The surface our binder covers is a largely helical patch on a Mor transcription activator domain-containing protein from Lachnospiraceae, where aromatic rings lie among charged side chains.

Here is the target: MSYINANIVLPEELIKEIQKYADGINLYIPKVPEPKRACSSYKLEICKRNQEIYGRFLQGEKVSKLAAEYFLSEKSIYRILGEMKKK

And here is our starting minibinder, 92 residues long: SSSEAEEEFLQALLNFGAFKGASPEKKEVAKEIAKMIMSGDNTKDDLRKVLDKMKKFISEKTYNKLVEILKEIDDEEADDLLGYMLIFFFNQ

This is the structural model for those sequences.
Amino acid sequence: MSYINANIVLPEELIKEIQKYADGINLYIPKVPEPKRACSSYKLEICKRNQEIYGRFLQGEKVSKLAAEYFLSEKSIYRILGEMKKK
Amino acid sequence: SSSEAEEEFLQALLNFGAFKGASPEKKEVAKEIAKMIMSGDNTKDDLRKVLDKMKKFISEKTYNKLVEILKEIDDEEADDLLGYMLIFFFNQ
């Protein structure tokens, strides 16, 4: 299997950022699945939302306020808090 | 009881800037979504019906994105998507 030199396909500034984590090795960059791209972005946004909710809860925000601000039921807020606590 | 949570939810929606500027038709769809969220008992079929009502108020790109997400989730994830849908409804 042949490899493509990163200098050919990537801008230099991106290569410098990658080198903070790995250099002098071959990296496989997975293909982004076209049908699942919208879904994986959605899952990431939900994960970020849940982290925010948990952090605000630990700071003392009321469940009813969190439900209203994030457009979720209180049942959903309690479910999210339980899931985040286990992590 | 849940009446305090419902009042806070309704106040948040009524005070949301994009809601205040929306057409009467758009407001009614947003209120339907809000009622569905507060019920917490929604299926993917329920979401598809309301997504079709949203279609004329959102871009084709946003509509297609939401359709693809709806295909990939299960019924237990429906309430998460409803809140997400309401946010997109106002950001168009």

Binder helices 1, 2 and 5 gather around the target's Phe71, while helices 4 and 5 meet its Tyr42. All the structures and binding effects we discuss are computed, and none has been tested by experiment.

## Round 1: F88K

We begin on binder helix 5, where Phe88 has no lasting contact with the target. With lysine in its place, predicted binding is improved. Lys88 just reaches the target's Glu45, so attraction between opposite charges is a plausible reason. We carry the change forward in our working design.

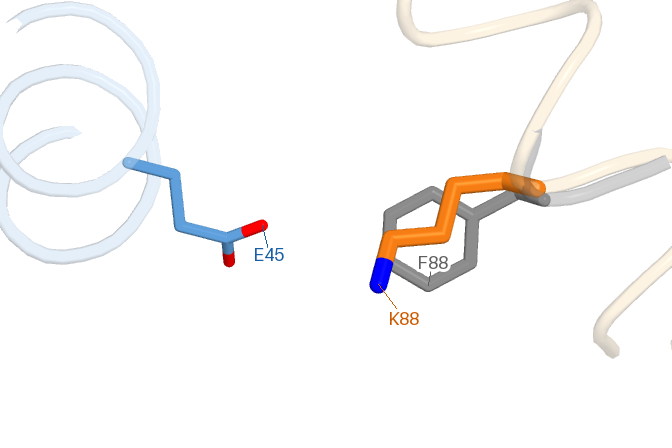
F88K beside target Glu45, with the old side chain in gray, the new one in orange and the target in blue. Dashes in these pictures mark polar contacts in a single prediction; the discussion ignores those that don't recur across predictions.

## Round 2: K65L

Lys65, on binder helix 4, forms a salt bridge with that same Glu45. We swap in leucine, and the modelled interaction stays about as strong. Leu65 only grazes target Ala38, and binder Tyr84 also loses its hydrogen bond to Glu45. Apparently these two polar links add little overall. We keep the lysine.

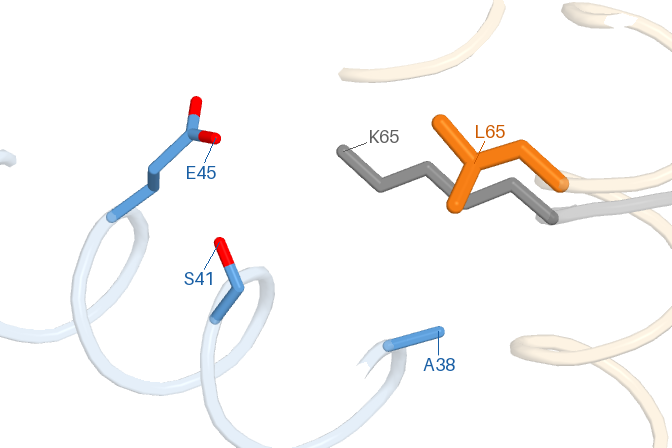
K65L with target Ala38, Ser41 and Glu45.

## Round 3: G83N

Gly83, on binder helix 5, sits at the edge of contact with target Phe71. When it becomes asparagine, the modelled interaction gets stronger. Asn83 hydrogen-bonds to the target's Arg49 and to the backbone of Tyr70 and Phe71, and rests against target Leu72. Its amide probably satisfies polar groups that glycine, lacking a side chain, cannot reach. Asn83 joins the working design.

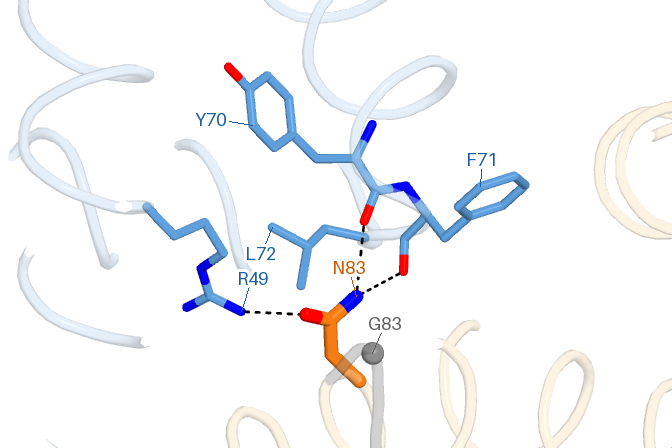
G83N with target Arg49, Tyr70, Phe71 and Leu72.

## Round 4: L13Y, M38K, I69V, D79N

Now four changes arrive together. Binder Leu13 lies against target Phe71, and binder Ile69 against target Ala38 and Tyr42. The binder's Asp79 brushes target Ser76, while its Met38 has no regular partner.

Predicted binding is sharply reduced, and the binder can no longer be placed reliably. Disturbing the packing at both aromatic rings may be responsible, but we cannot single out a change. We drop all four.

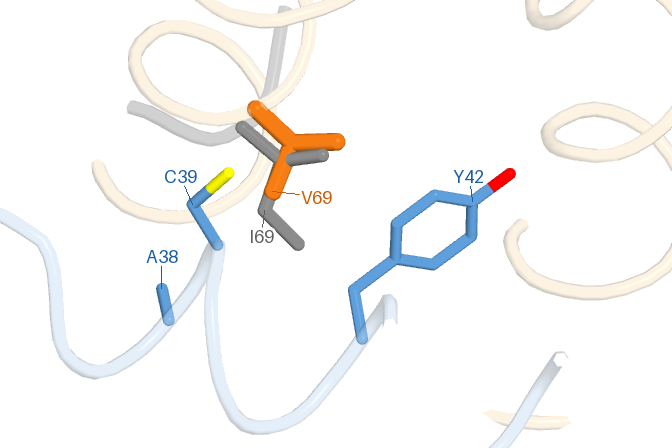
I69V with target Ala38, Cys39 and Tyr42.

## Round 5: A12V

In the working design, Ala12 on helix 1 makes no consistent contact. Valine here leaves predicted binding essentially unchanged. The larger side chain skims target Ala68, presumably burying too little surface to matter, so alanine stays.

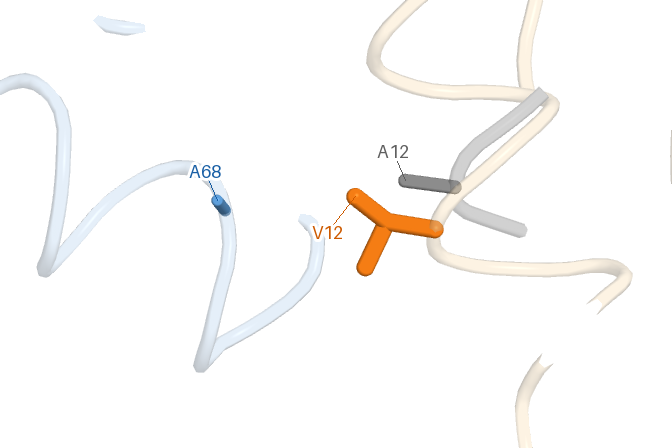
A12V near target Ala68.

## Round 6: L86F

Leu86, on binder helix 5, nestles against target Phe71. What happens with phenylalanine there? The modelled interaction gets weaker. Phe86 still meets Phe71, so the contacts alone don't explain the loss; perhaps the rigid ring fits this space less well. We retain leucine.

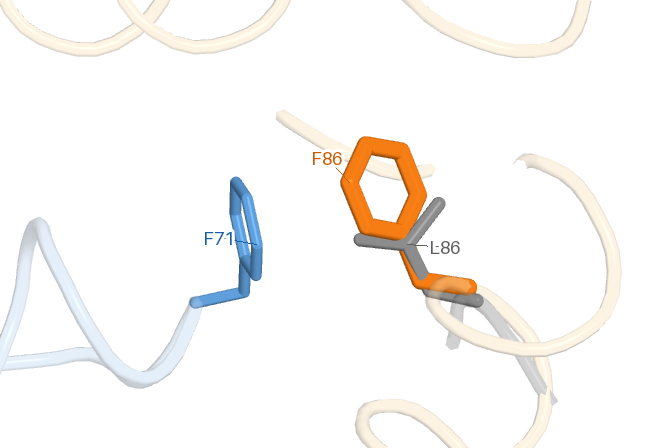
L86F beside target Phe71.

## Round 7: F16Y, K65R, E72A, L81F

Phe16, in a binder loop, lightly touches target Phe71, and binder Lys65 now grazes target Ala38, Ser41 and Glu45. Binder Glu72 leans on target Cys39, while binder Leu81 meets target Tyr42 through packing and a backbone hydrogen bond.

With all four changed, predicted binding is about the same. Tyr16 sits more fully against Phe71, Arg65 brushes only Ala38, and Ala72 and Phe81 preserve the earlier contacts. Each change may be neutral, or their effects may cancel. None is adopted.

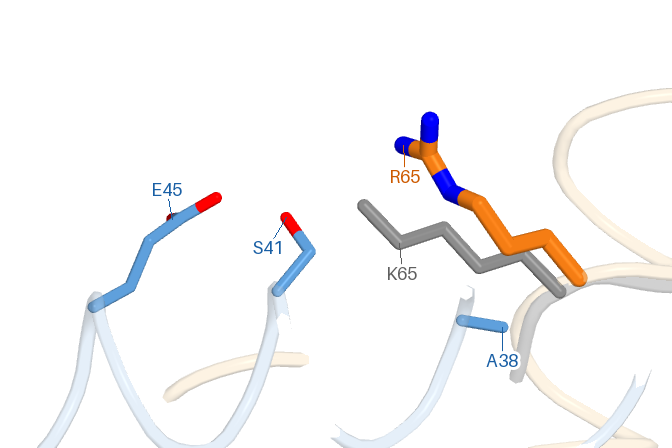
K65R with target Ala38, Ser41 and Glu45.

## Round 8: L86I

We return to binder Leu86, against target Phe71, and try its isomer, isoleucine. Predicted binding is reduced. Ile86 keeps the contact, and binder Phe9 and Ala12 even gain packing against target Ala67 and Phe71, respectively. Taken with the phenylalanine result, this suggests that shape matters here beyond hydrophobicity. Leucine remains.

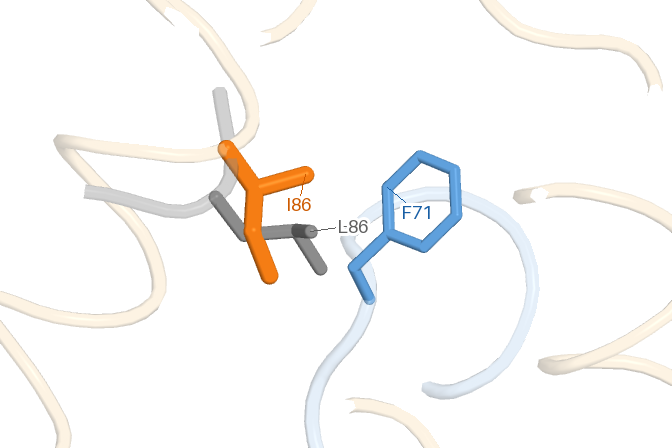
L86I beside target Phe71.

## Round 9: F16S, I69V, E72K, L86K

Before these changes, binder Leu86 presses on target Phe71, and binder Phe16 brushes it. On binder helix 4, Ile69 covers target Ala38 and Tyr42, and Glu72 touches target Cys39.

The modelled interaction gets far weaker, leaving no trustworthy arrangement of the complex. A charged lysine in the hydrophobic cluster around Phe71 is one suspect. Another is I69V, shared with round 4, but neither is isolated. We discard the set.

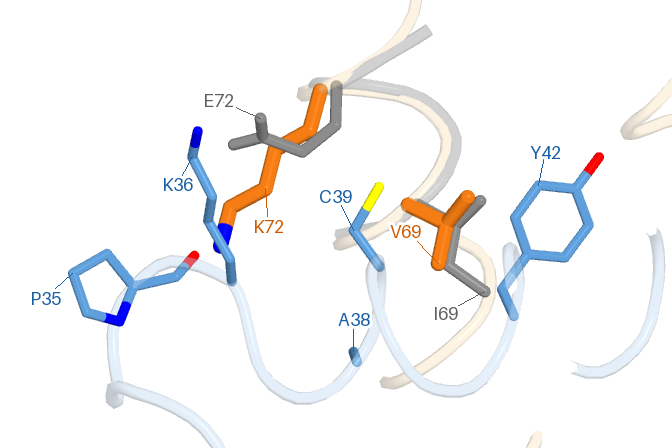
I69V and E72K laid onto the earlier design's pose, with target Pro35, Lys36, Ala38, Cys39 and Tyr42.

## Round 10: F90W

Phe90, near the end of binder helix 5, also lies against target Phe71. Changing it to tryptophan reduces predicted binding. Trp90 holds no stable contact with the target, probably because its larger double ring cannot settle into the same space. The working design stays as it is.

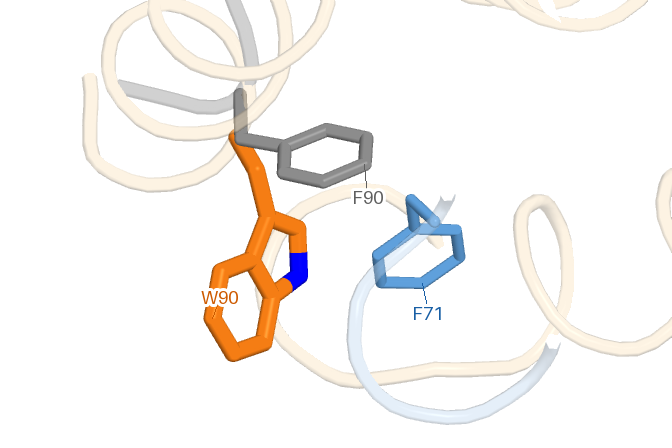
F90W with target Phe71.

## Round 11: I73L, Y84F

The binder's loop residue Ile73 just reaches target Tyr42. Binder Tyr84 rests against target Tyr42 and Glu45, and hydrogen-bonds to the latter. With this pair of changes, the modelled interaction gets weaker.

Both new residues keep the old neighbours, but Phe84 lacks the hydroxyl for the hydrogen bond. That may contribute, although the bond disappears without a net cost in round 2, so I73L could also be responsible. We take neither.

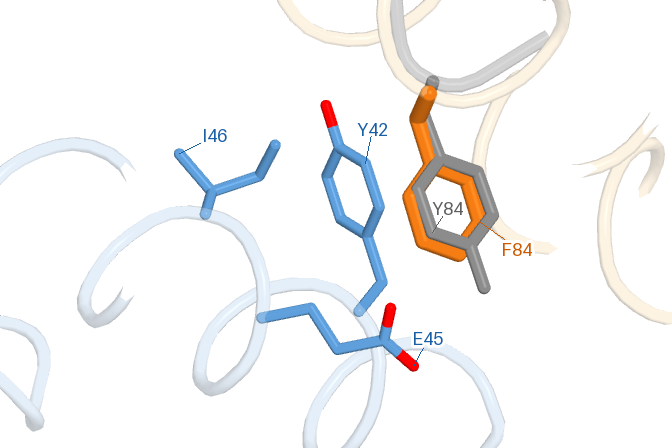
Y84F with target Tyr42, Glu45 and Ile46.

## Round 12: E72L, F90L

Binder Glu72 sits against target Cys39, and binder Phe90 against target Phe71. Both become leucine, and predicted binding is improved. Each keeps its partner, and binder Ile87 regains a contact with Phe71 lost in round 3. Leucine may suit the fairly nonpolar cysteine better than glutamate does, or ease crowding around Phe71. We cannot divide the credit, and both go forward.

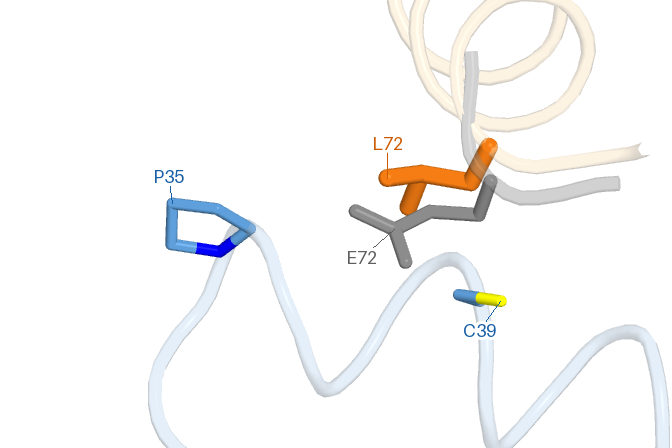
E72L with target Pro35 and Cys39.

## Round 13: K71N

Lys71, on binder helix 4, has no persistent partner on the target. With asparagine, the modelled interaction holds steady. Asn71 finds no partner either, which likely explains the indifference, and we leave the lysine in place.

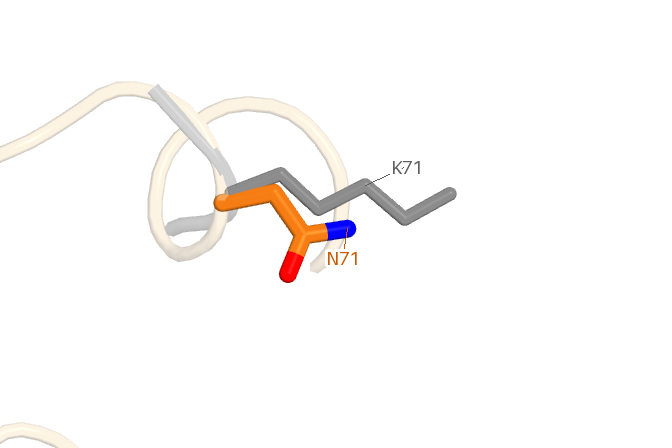
K71N, with no target residue near enough to draw.

## Round 14: D80E

Asp80, on binder helix 5, forms salt bridges with target Arg49 and Arg79 and lies against target Ile46. Glutamate keeps the charge and adds one methylene group. Predicted binding is greatly reduced.

Glu80 retains all those partners, and binder Lys65 even gains a salt bridge to target Glu45, so the contacts offer no explanation. Possibly the longer side chain must strain to fit between the arginines. We keep aspartate.

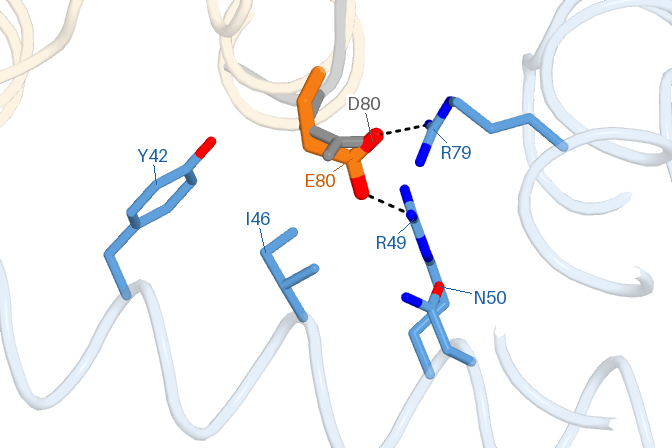
D80E with target Tyr42, Ile46, Arg49, Asn50 and Arg79.

## Round 15: K65D

Binder Lys65 currently rests on target Ala38. Reversing its charge with aspartate leaves predicted binding much as it is. Asp65 makes the same contact, suggesting, as leucine does, that charge matters little here. The change is set aside.

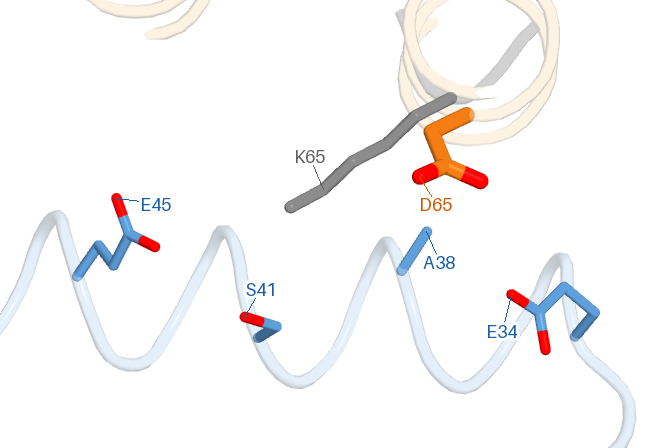
K65D with target Glu34, Ala38, Ser41 and Glu45.

## Round 16: F9T, A34V, K65D, K71N

Phe9, on binder helix 1, touches target Phe71 and Leu72. Binder Lys65 sits on target Ala38, while the binder's Ala34 and Lys71 have no regular contacts.

Together, the changes make the modelled interaction stronger. Thr9 keeps only Phe71, Asp65 keeps Ala38, and Val34 and Asn71 remain out of contact. Binder Met38 newly meets target Ser73. Since K65D and K71N are neutral alone, F9T or A34V may be letting helix 2 settle closer, though neither is tested separately. We keep all four.

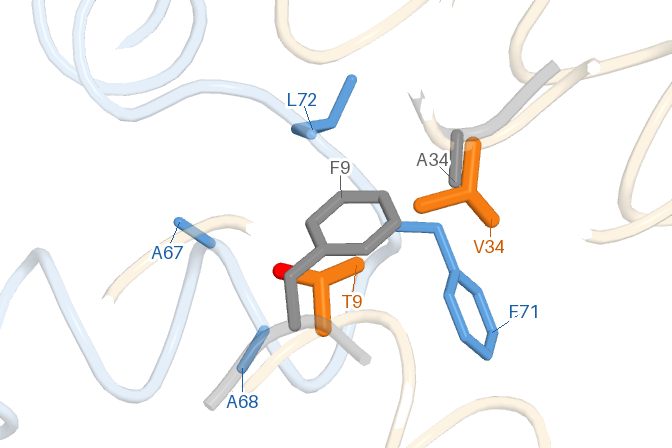
F9T and A34V with target Ala67, Ala68, Phe71 and Leu72.

## What this target wants

Our best design combines F9T, A34V, K65D, K71N, E72L, G83N, F88K and F90L. Its interface is confidently modelled, and predicted binding is greatly improved over the start.

Here is its sequence: SSSEAEEETLQALLNFGAFKGASPEKKEVAKEIVKMIMSGDNTKDDLRKVLDKMKKFISEKTYNDLVEILNLIDDEEADDLLNYMLIKFLNQ

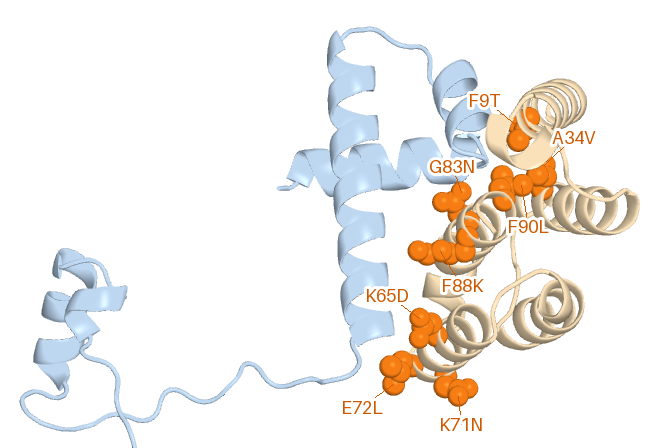
The final complex, with the target in pale blue, the binder in pale orange and side chains that differ from the start as orange spheres.

The predictions favor a mostly hydrophobic cradle around target Phe71, built from binder Thr9, Leu13, Phe16, Leu86, Ile87 and Leu90. Binder Ile69, Leu81 and Tyr84 cover target Tyr42, and the binder's Leu72 sits on target Cys39.

On helix 5, they also favor well-matched polar groups: a short acid at 80 for the target's arginines, asparagine at 83 for its backbone and Arg49, and lysine at 88, which ends up salt-bridged to its Glu45. Binder Glu77 pairs with target Lys43 but is never varied.

Binder positions 65 and 71 appear tolerant. What the predictions advise against is phenylalanine or isoleucine at 86, tryptophan at 90 and, especially, glutamate at 80: on this surface, keeping a side chain's chemistry while altering its shape can be costly.